Designing a minibinder against a HEPN domain-containing protein

A phenylalanine stands out from one helix of the target, a HEPN domain-containing protein, flanked by aliphatic and polar side chains. The starting design, a 90-residue minibinder, lays its first two helices against this surface. All structures and binding outcomes here are computed by a prediction model rather than measured.

Target sequence: MFENFIKTGKVRKSEADKALAKSLIEMSQIHLDFASSIQITEKNASPLLVNYYESLREICEAICSLQGYKVYSHEAFTAYLNEQLKEERLAEKFDRLRKLRNGINYYGKQVSKEETQTSAEEIKQIIKELKEKYLKNLF

Starting binder sequence: QLSKKERKKRKRAFFKNFSQFFDLLKDQAKNDGKKSHKQLKKEISGLESRIKAFEEFDDDDDDDDDDEFDYLLEEARKILAALKRKARRQ

Co-folded model of the target and the binder:
């Protein structure tokens, strides 16, 4: 699976980029803090979920950058988490969140306040776990 | 330190999600003032940090003229000013 993204150009090998990883971690925190500062309502639930998702995606990109991978498809992050990191549970959660975000951005999906509340808490926990396991030396 | 190429990539990524960010900003600005002073200051701080981070990826390169980017950043600054004025009234 992940090898197929490399073969199709959706993932490229490069030199490990610690500076880019640090920048992505910082940007992820800024996006997460911004999203967390906003009270969730039925009217803002959908765009707020997309903002939370972006913070998670940036953490995944940071981890890949440390390993010398430039990723151009969000699906490749699912494969990376599952195959390279052996994080099957986190990969499943990321993939569901990715599909939900795509539904919002590209297919007019609207999510409830409750769904964004649940997803936001899930995103915070995934970010915490990934940072502790794979980004600890960059804090 | 990001290269010029990476900074452009970050600007485009920010713009791709900016409509969702902008919808949130407009919702914040239109809220009918039932927010506590503490909640309003929290929202101001979050927006300030995001604008500042975005500005730090902006370069002074004269050849990089992205009118949509500048428009959206200016709109975010206007909304921040409106939130600050609302906070002073409380």
């Amino acid at each position: 699976m992940f090898e197929n993204f490399i073969k199709t150009g959706k993932v490229r090998k490069s030199e490990a980029d610690k500076a880019l990883a640090k920048s992505l971690i910082e940007m992820s925190q800024i996006h997460l803090d911004f999203a967390s500062s906003i009270q969730i309502t039925e009217k803002n639930a959908s765009p707020l979920l997309v903002n939370y998702y972006e913070s998670l995606r940036e953490i995944c990109e940071a981890i890949c950058s440390l390993q010398g991978y430039k990723v151009y498809s969000h699906e490749a992050f699912t494969a990376y988490l599952n195959e390279q990191l052996k994080e099957e549970r986190l990969a499943e959660k990321f993939d569901r969140l990715r599909k939900l975000r795509n539904g919002i951005n590209y297919y007019g999906k609207q999510v409830s306040k409750e769904e964004t509340q649940t997803s936001a808490e899930e995103i915070k926990q995934i970010i915490k776990e990934l940072k502790e396991k794979y980004l600890k030396n960059l804090f | 330190q990001l290269s010029k190429k990476e900074r452009k990539k970050r600007k485009r990524a920010f713009f791709k999600n900016f409509s969702q960010f902008f919808d949130l900003l407009k919702d914040q600005a239109k809220n009918d003032g039932k927010k506590s002073h503490k909640q309003l200051k929290k929202e101001i701080s979050g927006l300030e940090s995001r604008i500042k981070a975005f500005e730090e990826f902006d370069d002074d390169d004269d050849d990089d003229d992205d009118d949509e980017f500048d428009y959206l950043l200016e709109e975010a600054r206007k909304i921040l000013a409106a939130l600050k004025r609302k906070a002073r009234r409380q």

Each variant mutates the binder and is compared with the reference, the best design so far, which is initially the starting design.

1. F to L at position 21, R to M at position 50. This variant's predicted affinity comes out ahead, and it becomes the reference. In helix 1, F21 touched only target F34, whereas L21 also reaches A35, I38 and N51. In helix 2, M50 gives up the arginine's hydrogen bond to target N51 but still lies against I30, H31 and F34. Both uncharged, flexible side chains plausibly suit this largely hydrophobic patch, though their effects cannot be separated.

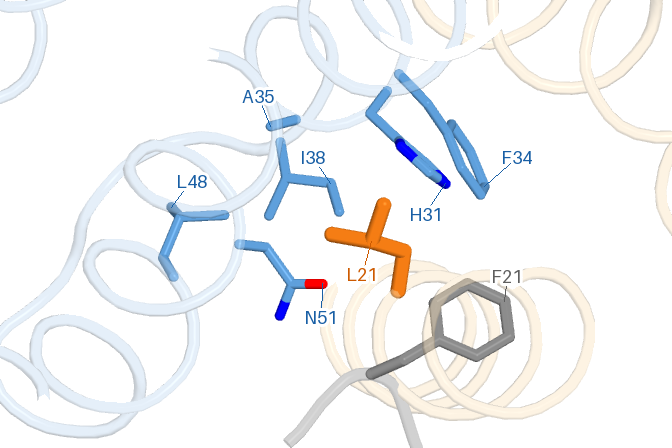
F to L at position 21 near target F34, A35, I38 and N51, with the old side chain gray, the new one orange and target residues blue. Here and below, any dashes link polar atoms that lie close in one sampled model; the text counts only contacts that most of the models share.

2. E to A at position 43, E to K at position 68. The modelled interaction suffers, so the reference stays. Position 43, in helix 2, only grazes target S37 either way, and position 68, in helix 3, makes no lasting contact. Binder Q28 and Q39 lose hydrogen bonds to the backbone of target S37, suggesting an indirect effect.

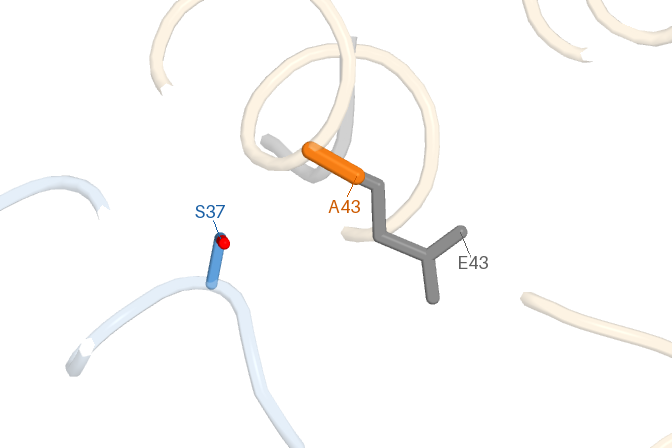
E to A at position 43 beside target S37.

3. F to M at position 22, E to R at position 43. These mutations leave predicted affinity about as it is, and neither is kept. M22, like the phenylalanine, just brushes target F34. R43 rests against target S37 and hydrogen-bonds to its backbone, but binder Q28 loses its own bond there, so the changes may cancel.

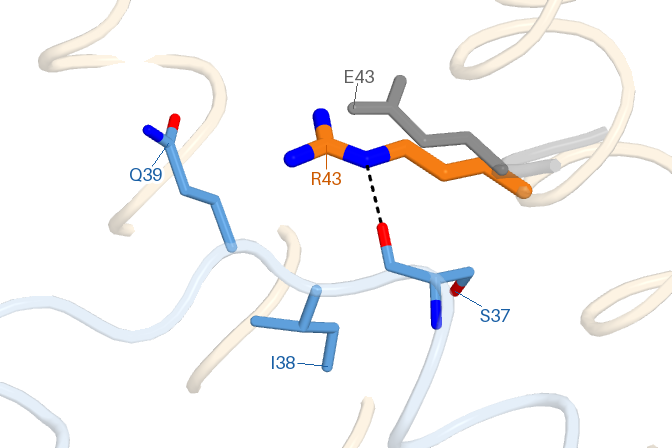
E to R at position 43 with target S37, I38 and Q39.

4. R to N at position 10, S to M at position 49. For this pair, predicted binding is lower, and the reference holds. R10, in helix 1, lay against target L20 and formed a salt bridge with E61; the shorter, neutral N10 instead hydrogen-bonds to S23 and touches M27. M49 adds target D33 to the serine's contact with I30. The missing salt bridge is one plausible cost.

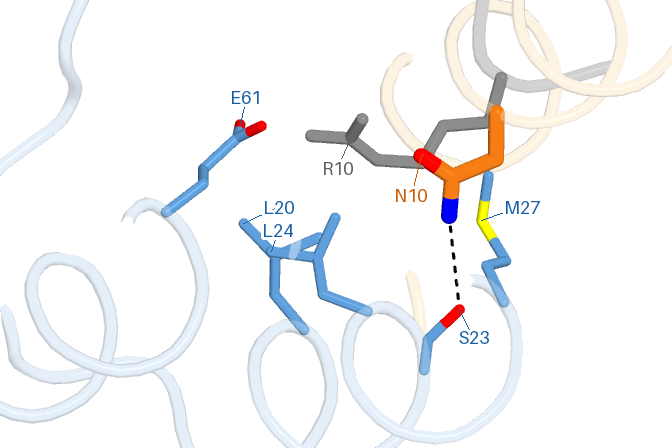
R to N at position 10 among target L20, S23, M27 and E61.

5. N to S at position 17, E to S at position 43. This variant is predicted to be a worse binder than the reference and is dropped. S17, in helix 1, keeps the asparagine's contact with target H31 and adds a hydrogen bond to it, while S43 bonds to the backbone of target S37. Those gains do not explain the decline, but losses elsewhere might: Q28 releases target S37, S49 leaves I30, and M50 leaves H31.

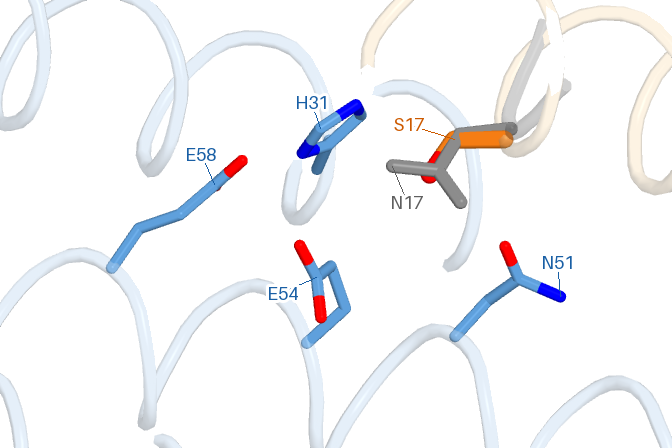
N to S at position 17 near target H31, N51 and E54.

6. F to L at position 22, M to I at position 50. The binder with these mutations underperforms the reference in the prediction and is set aside. L22 loses the faint contact with target F34. I50 retains target I30 and F34 but not H31, perhaps because branched isoleucine lacks methionine's reach. Binder L24 and Q28 also part from target I38.

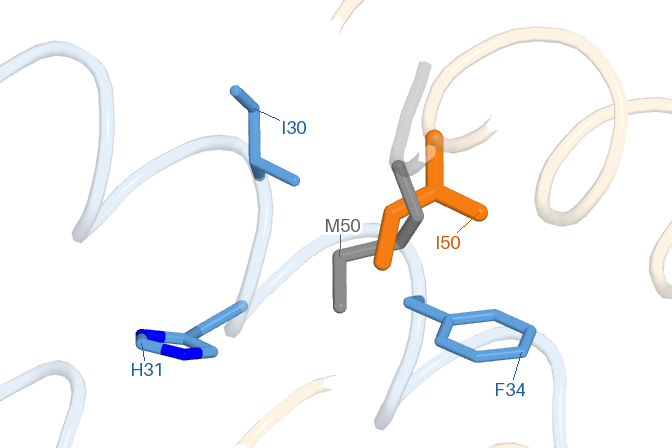
M to I at position 50 against target I30, H31 and F34.

7. E to K at position 6, F to S at position 14. Predicted affinity comes out far behind, leaving the reference unchanged. Reversing the charge at position 6 removes a salt bridge with target K70. Further along helix 1, F14 covered target M27 and H31, which the small serine scarcely reaches. Binder F18 picks up both contacts, apparently without compensating. Either mutation could be responsible.

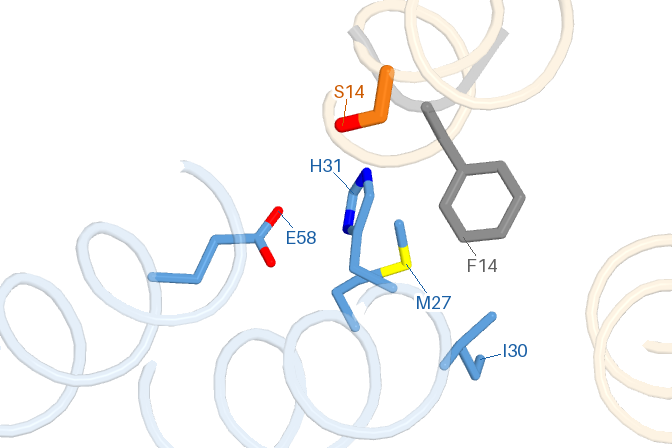
F to S at position 14 near target M27, H31 and E58.

8. N to E at position 17, Q to M at position 20. The predicted interaction suffers badly, and the pair is discarded. E17 hydrogen-bonds to target H31 but brings a negative charge close to E54 and E58. M20 cannot replace the glutamine's hydrogen bond to target N51. Charge repulsion and a lost polar partner are both likely costs.

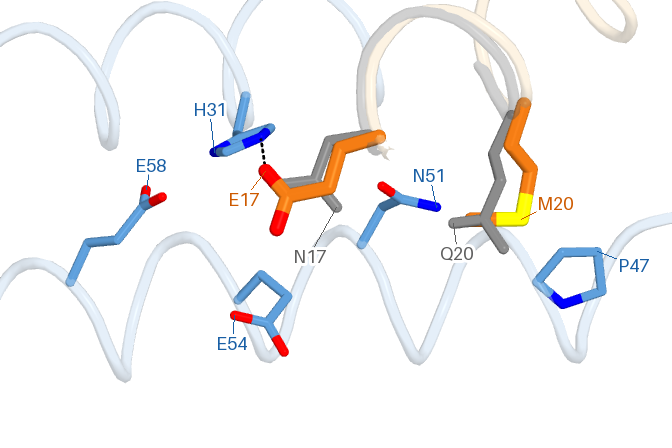
N to E at position 17 and Q to M at position 20, with target H31, N51, E54 and E58.

9. A to R at position 13, N to S at position 17. Together these greatly improve predicted affinity, making this the new reference. Where the asparagine simply touched target H31, S17 also hydrogen-bonds to H31 and N51; a small hydroxyl seems to fit between them. A13 had no lasting contact, and R13 sits near target R57, a like-charge pairing that does not explain a gain. Since S17 also appeared in the weaker variant 5, its context probably matters, and neither mutation earns sole credit.

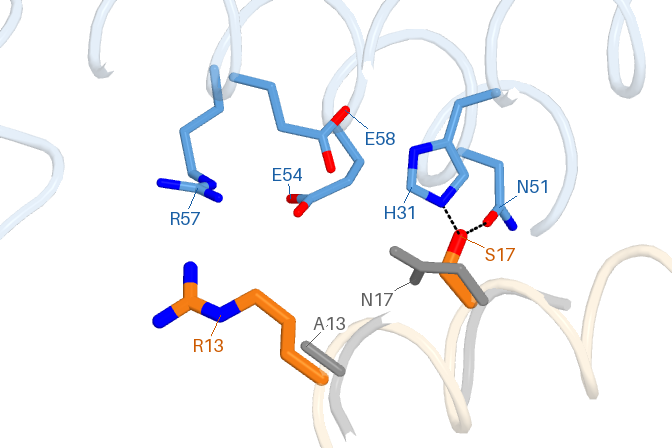
A to R at position 13 and N to S at position 17, with target H31, N51 and R57.

10. R to F at position 10, F to L at position 14. Here predicted binding is much lower, so the reference stands. F10 spreads over target L20, S23, L24 and M27 but cannot form the salt bridge with E61, which passes to binder R13. L14 keeps target M27 and loses H31. The wider contact at position 10 apparently fails to offset the losses.

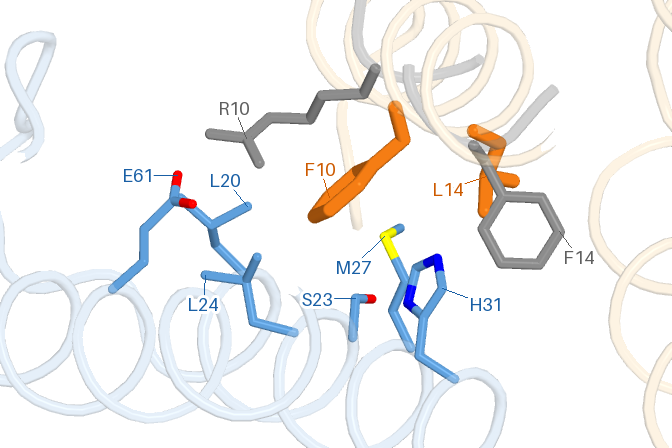
R to F at position 10 and F to L at position 14, with target L20, M27, H31 and E61.

11. F to L at position 14, S to T at position 36. The model rates this a far worse binder than the reference, and it is not kept. Position 36, in a loop, makes no persistent contact as either residue. L14 only skims target M27, I30 and H31, and binder R10 loses target L20 and E61. Suspicion falls on position 14, where leucine lacks the broad face of an aromatic ring.

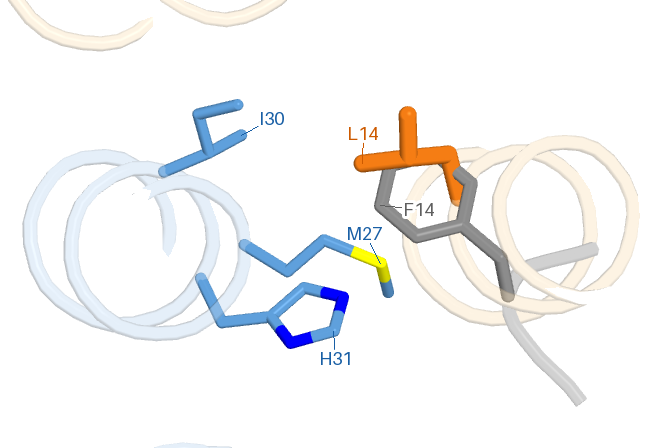
F to L at position 14 beside target M27, I30 and H31.

12. G to A at position 46, E to K at position 56. This binder is predicted to outbind the reference and replaces it. Both sites are in helix 2. The glycine hardly met target F34, whereas alanine's methyl group sits against it; alanine also generally stabilizes helices. E56 had no stable partner, but K56 forms a salt bridge with target E26. Either or both could supply the gain.

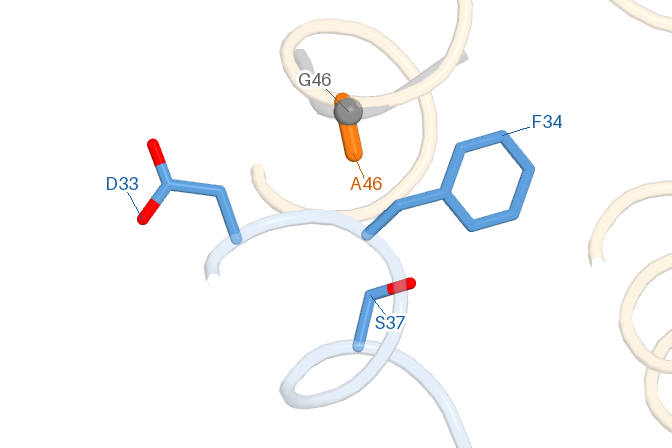
G to A at position 46 near target D33, F34 and S37.

13. E to D at position 6, L to F at position 47. Computed affinity comes out far behind, and the reference remains. D6 trades a glancing contact with target Y72 for a salt bridge with K70. F47 touches target F34 as the leucine did, but the binder shifts, and the side chains of its S17 and Q20 lose their hydrogen bonds to target N51. The bulkier ring may be displacing it.

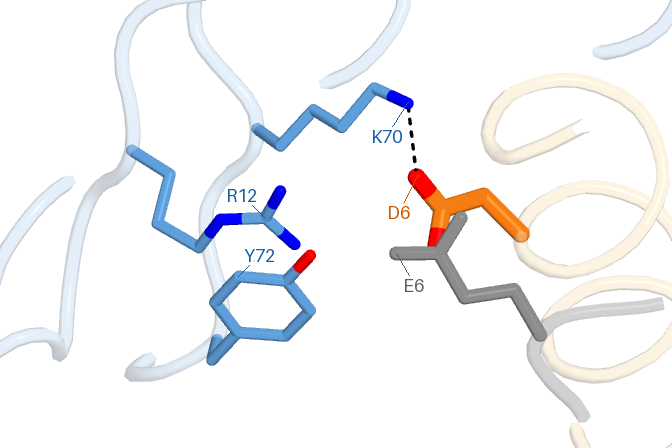
E to D at position 6 near target K70 and Y72.

14. E to D at position 6, R to F at position 10. The modelled interaction suffers heavily, so neither is carried forward. This time D6 lies near target D17, another negative charge. F10 again exchanges the salt bridge with target E61 for contacts from L20 to M27. Binder F14 loses target H31 and S17 loses its bond to N51, suggesting that the disturbance travels along helix 1.

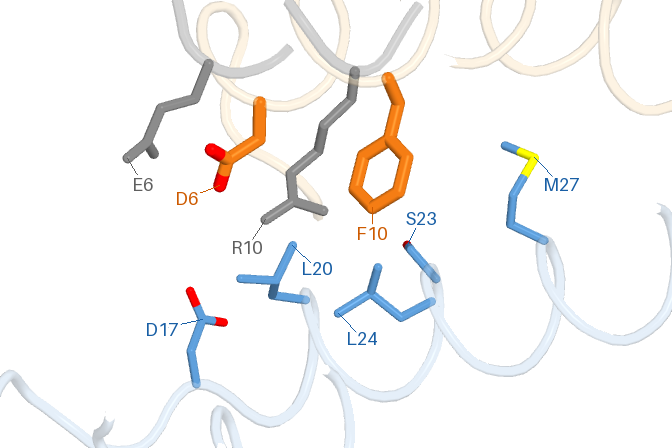
E to D at position 6 and R to F at position 10 near target D17, L20 and M27, with the old binder laid onto the new pose.

15. R to F at position 10, D to G at position 23. The pair weakens predicted affinity and is dropped. F10 makes the same exchange, R13 again takes over target E61, and S17 loses its bond to target N51. Position 23 has no lasting contact before or after, though glycine may loosen helix 1. Every variant with F10 falls behind, which implicates it without isolating it.

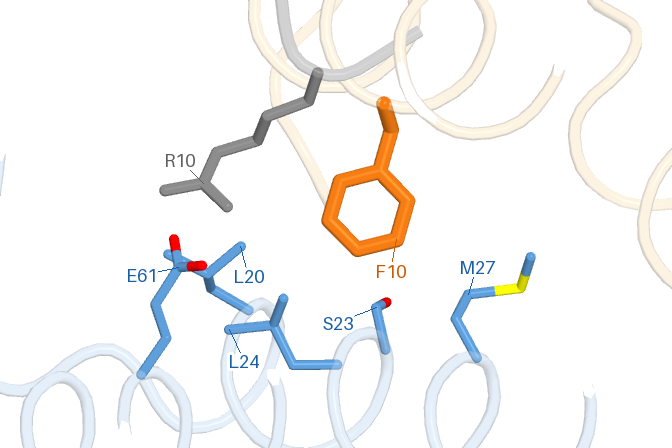
R to F at position 10 among target L20, L24, M27 and E61.

16. L to F at position 47, S to Q at position 49. For this variant, expected binding is far lower, and the reference is retained. F47 still meets target F34, while Q49 loses the serine's contact with I30. As in variant 13, binder S17 and Q20 lose their bonds to target N51, hinting that the shared phenylalanine fits poorly.

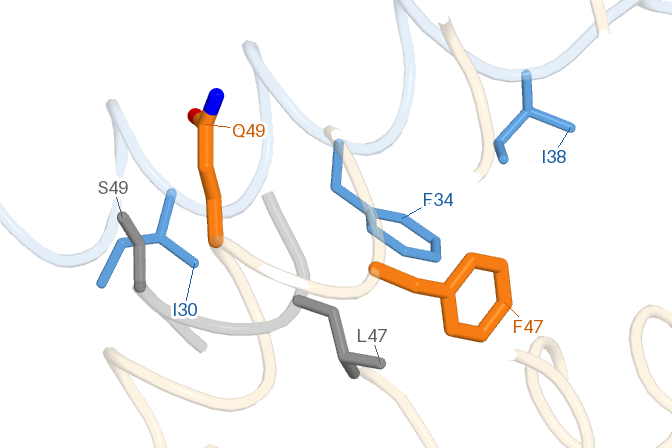
L to F at position 47 and S to Q at position 49, with target I30, F34 and I38.

17. E to A at position 43, S to Q at position 49. This is predicted to be a much worse binder than the reference and is not adopted. A43 remains marginal to target S37, and Q49 only brushes I30, where serine sat closely. Binder K42 loses a hydrogen bond to the backbone of target S36, and Q20 leaves P47. These modest changes do not fully explain so large a drop.

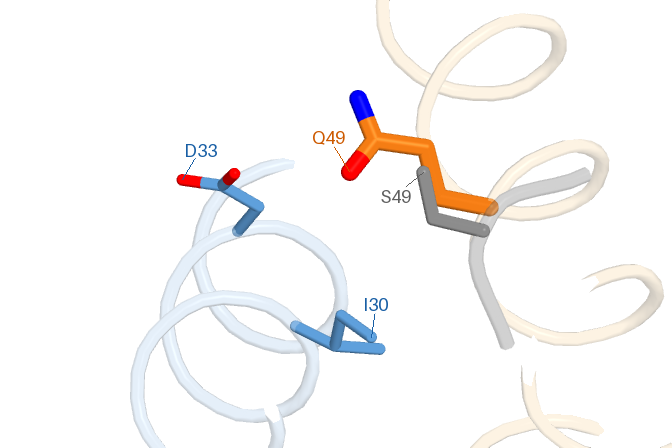
S to Q at position 49 beside target I30 and D33.

The best design overall is variant 12, which carries the mutations of variants 1, 9 and 12. It is predicted to bind far better than the starting design, with a confidently modelled interface.

Final binder sequence: QLSKKERKKRKRRFFKSFSQLFDLLKDQAKNDGKKSHKQLKKEISALESMIKAFEKFDDDDDDDDDDEFDYLLEEARKILAALKRKARRQ

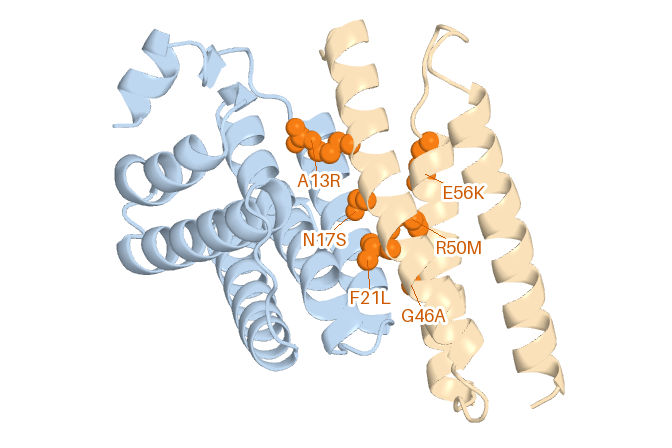
The whole final complex, with the target pale blue, the binder pale orange and side chains that differ from the start as orange spheres.

The predictions favor surrounding target F34 with aliphatic side chains: binder L21, L25, A46, L47 and M50, with L24 covering target I38, P47 and L48 nearby. They favor an aromatic ring at position 14 over target M27 and H31, and neutral hydrogen-bonding residues, S17 and Q20, facing target N51. At the edges, binder Q28, Q39 and K42 bond to the target backbone, while R10 and K56 pair with target E61 and E26. R13 belongs to the favored combination, although its role is unclear.

Because mutations came in pairs, the cautions are inferences. The predictions argue against shrinking position 14, enlarging 47 or 49, replacing the arginine at 10, or putting an acid at 17 near target E54 and E58. They favor extra contact mainly where the existing hydrogen bonds to target N51 and the neighboring packing survive.